# Swapping residues in an antibody against a UPF0033 domain protein

The target was a UPF0033 domain-containing protein from Pseudomonadota: MADLTIDAKGTNCPIPILKAKKAITTLPKGAVLEILATDPGALPDFQAFCRSTGNTLLEHEETAGTYRFLIKHTSA

The starting antibody Fv, numbered sequentially along each chain: VH: QVQLVQSGAEVKKPGASVKVSCKASGYTFTSYPMHWVRQAPGQGLEWMGRIFLKSGDTKYAPRLQDRVTMTRDTSTSTVYMELSSLRSEDTAVYYCARENDMTLGYWGQGTTVTVSS VL: DVVMTQSPLSLPVTLGQPASISCKSSQSLVDDDGDNLINWFQQRPGQSPRRLIYWGSNRDSGVPDRFSGSGSGTDFTLKISRVEAEDVGVYYCMQLKNNLFTFGQGTRLEIK

All structures and effects on binding described here were computed, and none has been tested experimentally.

## Round 1: heavy Ser31Gly/Phe52Tyr

Heavy Ser31, in CDR-H1, formed a backbone-to-backbone hydrogen bond with target Thr5, while heavy Phe52, in CDR-H2, rested against target Thr26, Leu27 and Pro28. With glycine and tyrosine in their places, the design ranked lower than the start. It had no reliable modelled placement, so contacts could not explain why.

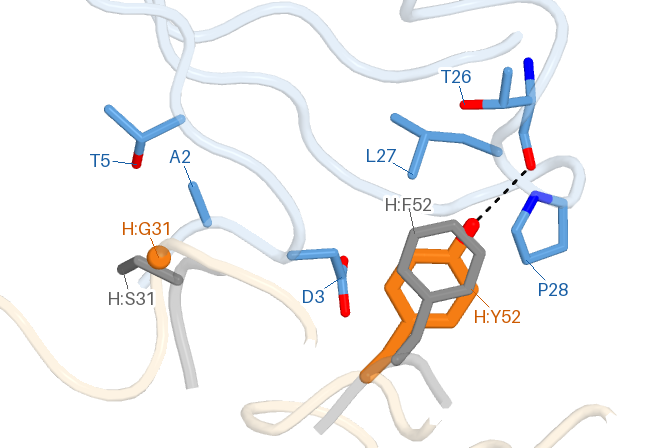
Heavy Ser31Gly/Phe52Tyr near target Thr5, Thr26, Leu27 and Pro28, with old side chains in gray, new ones in orange and target residues in blue. Only one of the repeated predictions is pictured each time, with dashes for its possible hydrogen bonds; the text counts only contacts that most of the models share.

## Round 2: heavy Ser31Gly/Glu99Asp

The same glycine swap was paired with a shortening of heavy Glu99, a CDR-H3 residue that grazed target Leu4. The modelled interface improved, and this design became the current lead. Gly31 kept the backbone bond to target Thr5, and Asp99 made no consistent contact. The contacts offered no clear explanation, and neither swap could be credited alone.

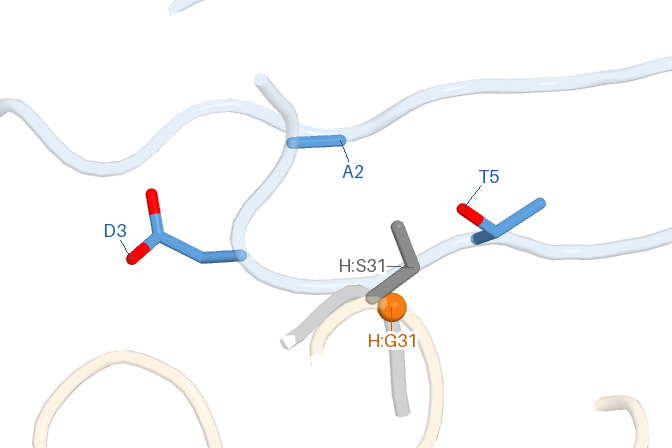
Heavy Ser31Gly beside target Ala2, Asp3 and Thr5.

## Round 3: light Asp35Thr

Light Asp35, in CDR-L1, lay against target Lys22 and formed a salt bridge with it. Threonine here gave a far better predicted binder and was carried forward.

Thr35 hydrogen-bonded to the same lysine. Meanwhile, light Asp31 and Asp32 gained salt bridges to target Lys21, and heavy Met102 reached target Lys19. Removing a charge from this crowded acidic loop may have let the remaining aspartates settle better against the target's lysine-rich helix.

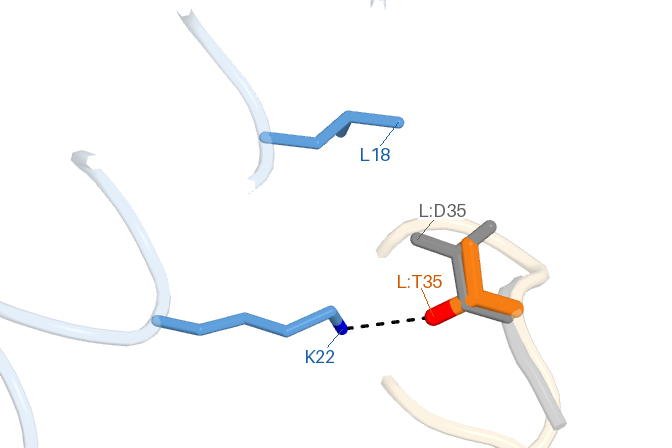
Light Asp35Thr with target Leu18 and Lys22.

## Round 4: light Trp55Tyr

Tyrosine replaced light Trp55, whose broad ring in CDR-L2 covered target Ile15, Leu18, Lys19 and Lys22. The modelled interface deteriorated sharply. Of those partners, tyrosine kept only Lys22. Some contacts appeared elsewhere, but the smaller ring probably left too much of the helix's nonpolar surface uncovered.

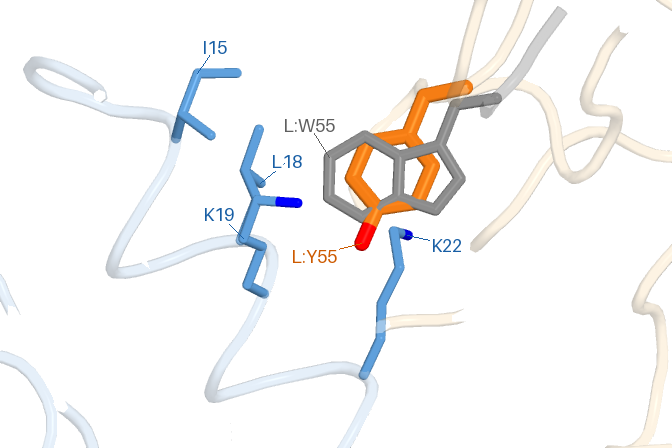
Light Trp55Tyr against target Ile15, Leu18, Lys19 and Lys22.

## Round 5: heavy Gly31Asp/Lys54Leu

This round changed heavy Gly31, backbone-bonded to target Thr5, and heavy Lys54 in CDR-H2. The lysine lay along target Met1 and Asp3, hydrogen-bonding to the former's backbone and forming a salt bridge with the latter. Together, the swaps were predicted to be highly damaging.

Leu54 still touched target Asp3 but lost the polar links. Asp31 kept its backbone bond while bringing a negative charge near target Glu34. Either change could have contributed.

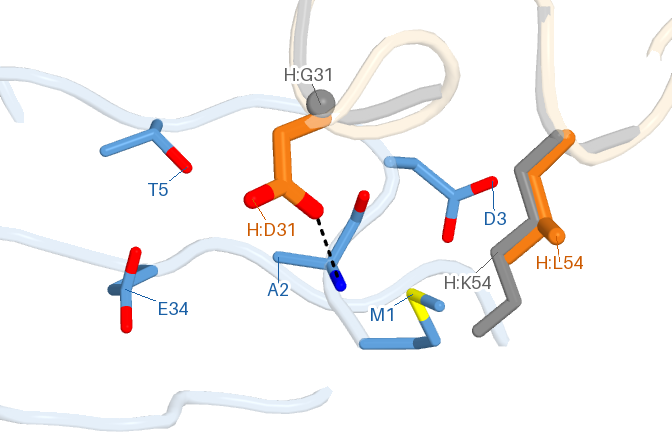
Heavy Gly31Asp/Lys54Leu among target Met1, Asp3, Thr5 and Glu34.

## Round 6: heavy Lys54Phe

Heavy Lys54, the partner of target Met1 and Asp3, was next swapped alone, for phenylalanine. The variant ranked far below the current lead. The ring touched only Asp3, and CDR-H3 contacts shifted, with heavy Met102 losing target Ile6, Lys19 and Ala23. A new hydrogen bond from heavy Asn100 to the target's Asp7 backbone apparently could not offset these losses and the missing salt bridge.

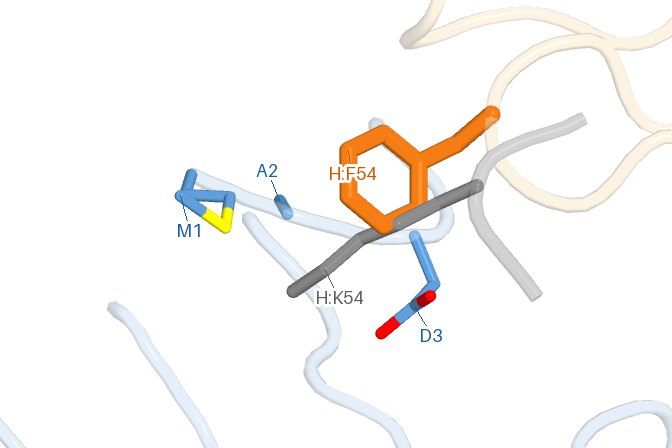
Heavy Lys54Phe near target Met1, Ala2 and Asp3.

## Round 7: heavy Gly31Ile

Isoleucine added a branched side chain at heavy Gly31, which had held target Thr5 through its backbone alone. This was expected to hurt binding badly. Ile31 kept that bond and leaned on Thr5, but heavy Lys54 lost its packing against target Met1, and heavy Met102 lost target Ile6 and Lys19. Bulk so close to the backbone may have nudged the heavy chain out of position.

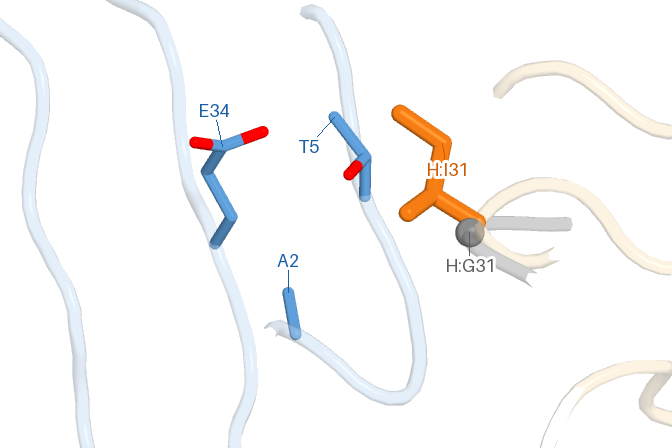
Heavy Gly31Ile with target Ala2, Thr5 and Glu34.

## Round 8: heavy Phe52Tyr

Tried by itself on the current lead, this swap added a hydroxyl to heavy Phe52, which sat against target Thr26 and Leu27. The result was a much poorer predicted binder. Tyrosine only skimmed those residues, and heavy Met102 lost target Ile6 and Lys19. The site seemed to lack room or a suitable partner for the hydroxyl.

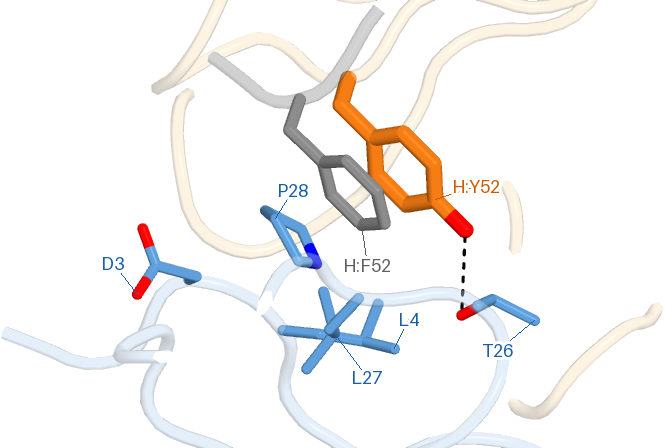
Heavy Phe52Tyr beside target Thr26, Leu27 and Pro28.

## Round 9: heavy Met102Trp

Heavy Met102, in CDR-H3, nestled between target Ile6 on a strand and Lys19, Lys22 and Ala23 on the helix. With tryptophan there, the modelled interface deteriorated greatly. Only the Lys22 and Ala23 contacts remained, suggesting that a rigid ring could not follow the space that flexible methionine filled.

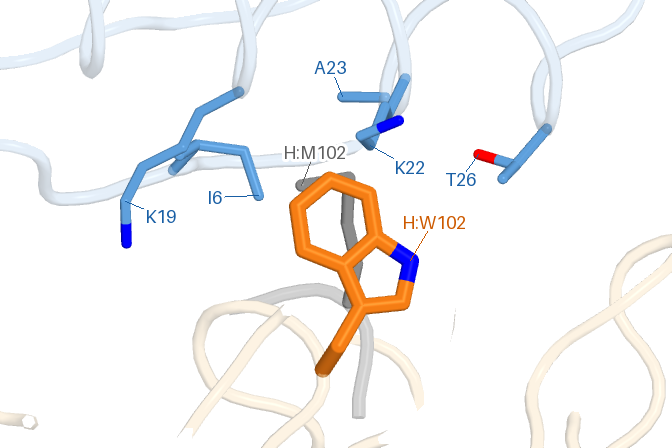
Heavy Met102Trp among target Ile6, Lys19, Lys22 and Ala23.

## Round 10: light Asp33Trp/Tyr54Gln

Light Asp33, in CDR-L1, touched target Leu18 and formed salt bridges with Lys21 and Lys22. Light Tyr54, in the framework, lay against target Lys19. Swapping them for tryptophan and glutamine was predicted to be severely damaging. No dependable arrangement of the complex emerged, so lost charge pairing and lost aromatic contact were only possible causes.

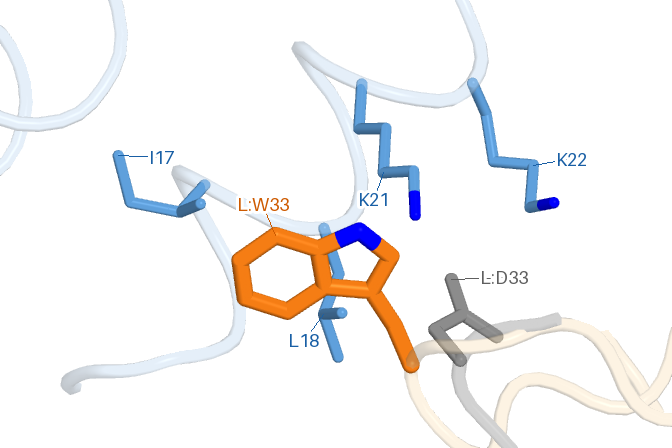
Light Asp33Trp near target Leu18, Lys21 and Lys22.

## Round 11: heavy Lys54Tyr

Tyrosine took the place of heavy Lys54, the residue bonded to target Met1 and Asp3. This design ranked much lower. Like phenylalanine, tyrosine touched Asp3 without recreating either polar link, and CDR-H3 contacts shifted again. Every replacement tried here lacked the positive amine, which was probably what suited this site.

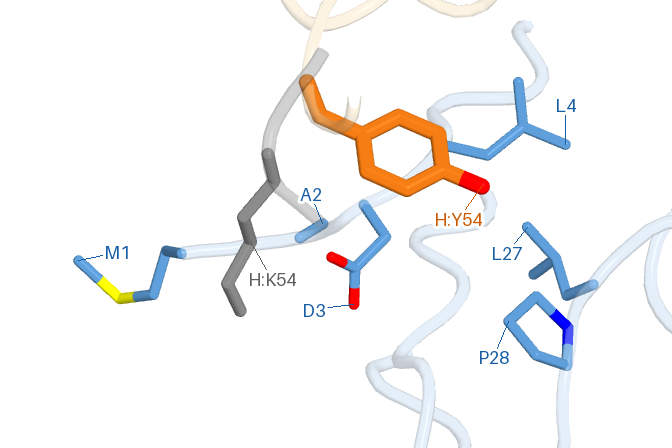
Heavy Lys54Tyr with target Met1, Asp3, Leu27 and Pro28.

## Round 12: light Asp32Leu

Light Asp32, salt-bridged to target Lys21 since round 3, became leucine. The swap was expected to hurt binding considerably. Leucine found no lasting partner, and light Asp31 and Asp33 also lost their bridges to Lys21. The acidic loop appeared to engage that lysine as a unit.

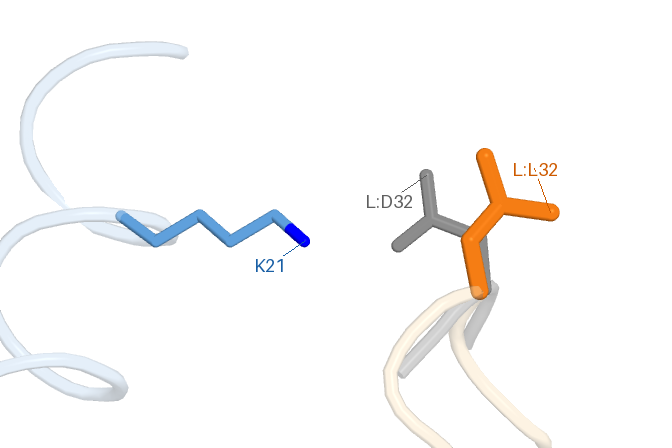
Light Asp32Leu beside target Lys21.

## Round 13: heavy Thr30Ser/light Asp33Phe

Serine replaced heavy Thr30, a CDR-H1 residue that brushed target Met1, Ala2 and Asp3, while phenylalanine replaced light Asp33, the partner of target Leu18, Lys21 and Lys22. The pair made a far poorer predicted binder, and its placement on the target was uncertain. As in round 10, losing Asp33 was a plausible cause, but neither round isolated it.

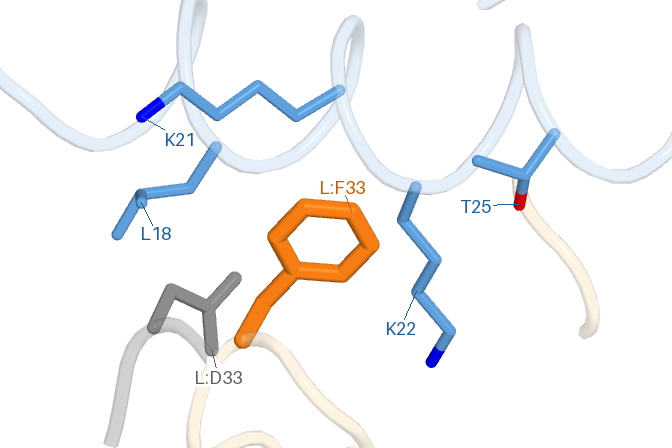
Light Asp33Phe with target Leu18, Lys21, Lys22 and Thr25.

## Round 14: light Thr35Tyr

Light Thr35, hydrogen-bonded to target Lys22, was enlarged to tyrosine. The modelled interface deteriorated markedly. Tyrosine traded that bond for contact with target Leu18, and the round 3 gains disappeared, including the bridges from light Asp31 and Asp32 to target Lys21. Being neutral was apparently not enough here; small size probably mattered too.

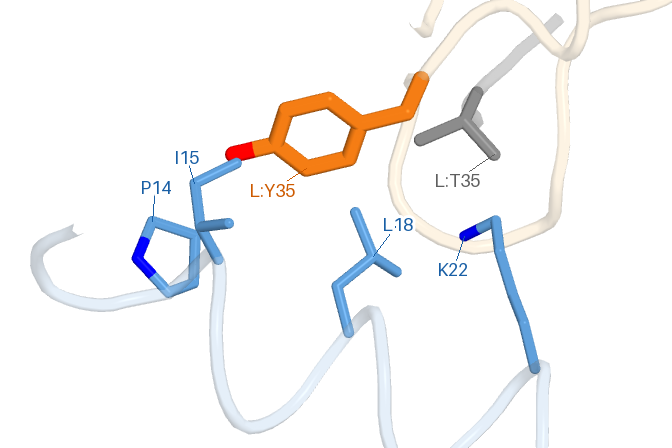
Light Thr35Tyr near target Pro14, Ile15, Leu18 and Lys22.

## Round 15: heavy Thr30Lys

Heavy Thr30, at the fringe of target Met1, Ala2 and Asp3, became lysine. The variant ranked lower than the current lead. Lys30 only grazed Asp3 and formed no salt bridge, while heavy Lys54 and Met102 lost some packing. The added charge seemingly earned nothing to repay that disturbance.

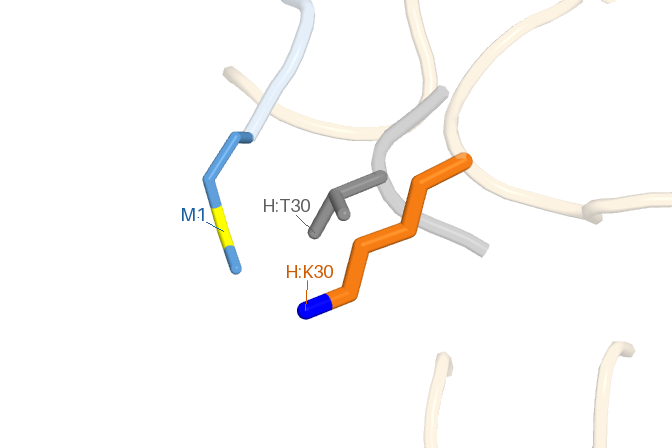
Heavy Thr30Lys beside target Met1.

## Round 16: heavy Gly31His

Histidine replaced heavy Gly31, whose sole link was the backbone bond to target Thr5. The swap was predicted to be advantageous and joined the current lead.

His31 preserved that bond, added another hydrogen bond to Thr5, and rested against target Ala2 while bonding to its backbone. Its ring likely suited this polar strand edge by offering hydrogen bonds that isoleucine could not, without aspartate's negative charge near target Glu34.

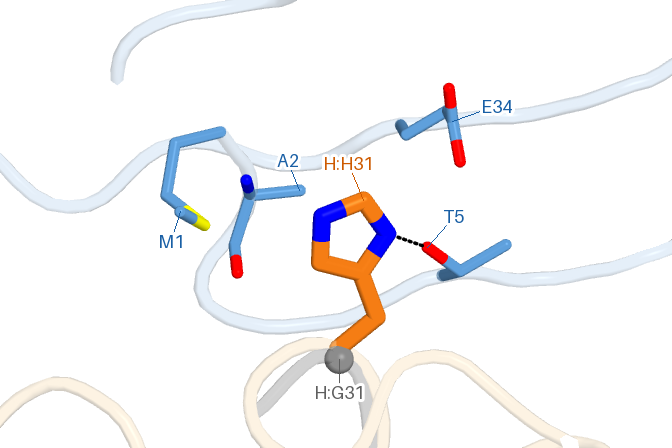
Heavy Gly31His among target Met1, Ala2, Thr5 and Glu34.

## Round 17: light Asp31Thr

Light Asp31 formed salt bridges from CDR-L1 to target Lys21 and Lys22. With threonine there, the design ranked far lower. No trustworthy bound structure emerged, though the lost charge was a likely reason. The same substitution had been expected to help at light position 35, so aspartates in one loop need not play the same role.

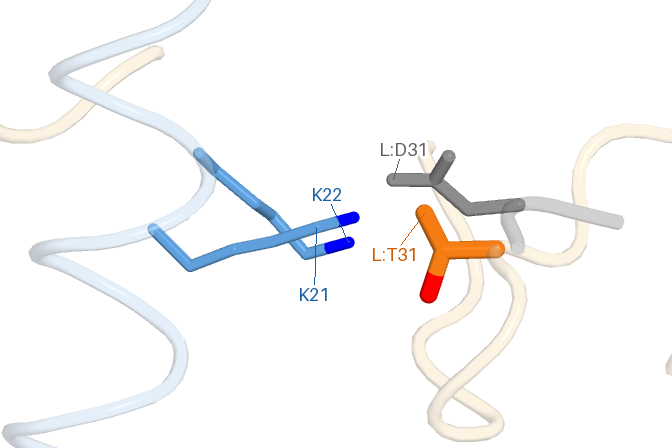
Light Asp31Thr, overlaid on the earlier design's pose, with target Lys21 and Lys22.

## Round 18: light Tyr54Leu

Leucine replaced light Tyr54, the framework ring lying against target Lys19. This was predicted to be strongly damaging. Leucine scarcely reached the lysine, heavy Met102 lost target Ile6 and Lys19, and heavy Lys54 lost packing against target Met1. The flat ring may have supported Lys19 and helped seat the antibody.

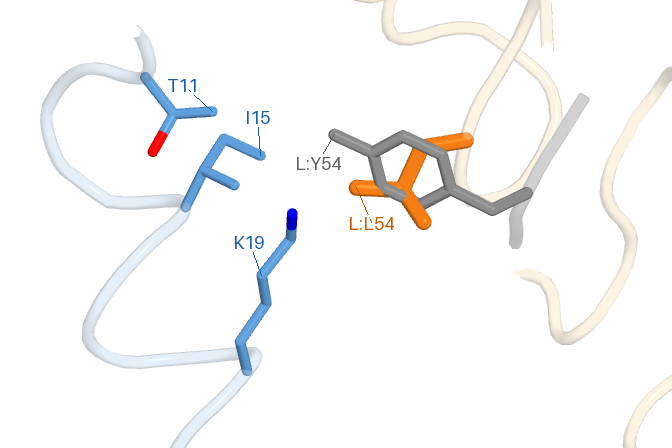
Light Tyr54Leu near target Thr11, Ile15 and Lys19.

## The final design: heavy Ser31His/Glu99Asp and light Asp35Thr

The round 16 design was the best overall, a far better predicted binder than the start, with a confidently modelled interface.

Its sequence: VH: QVQLVQSGAEVKKPGASVKVSCKASGYTFTHYPMHWVRQAPGQGLEWMGRIFLKSGDTKYAPRLQDRVTMTRDTSTSTVYMELSSLRSEDTAVYYCARDNDMTLGYWGQGTTVTVSS VL: DVVMTQSPLSLPVTLGQPASISCKSSQSLVDDDGTNLINWFQQRPGQSPRRLIYWGSNRDSGVPDRFSGSGSGTDFTLKISRVEAEDVGVYYCMQLKNNLFTFGQGTRLEIK

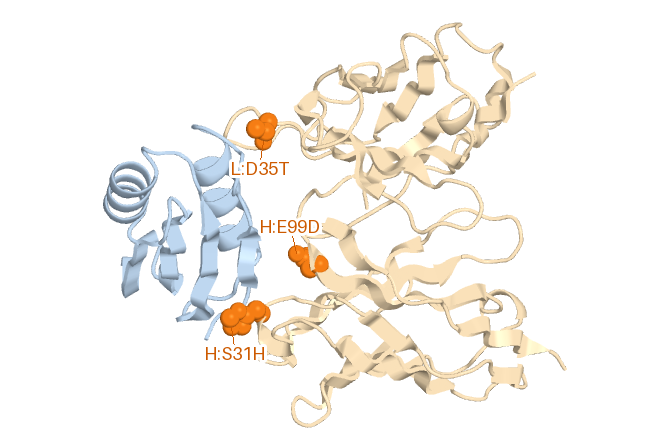
The whole final complex, with the target in pale blue, the binder in pale orange and the side chains changed from the start as orange spheres.

## What this target wants from a binder

Along the target's helix, the predictions favored aspartates at light 31 and 32 facing the Lys21 and Lys22 patch, and probably at light 33, which was never changed alone. Light 35 did best with small, neutral threonine. Light Trp55 supplied broad nonpolar cover and light Tyr54 flanked target Lys19, which also paired with the unvaried heavy Asp101. Flexible heavy Met102 spanned the gap between helix and strand.

At the target's N-terminus and first strand, the models preferred a positive lysine at heavy 54 and a hydrogen-bonding histidine at heavy 31. Against target Thr26 and Leu27, they preferred phenylalanine to tyrosine at heavy 52.

The predictions argued against trading charge pairs for hydrophobic bulk, shrinking the light chain's contacting aromatics, or putting large rings at light 35 and heavy 102. Many lower-ranked designs also lost heavy Met102 contacts after a swap elsewhere, so each change is best judged across the whole interface.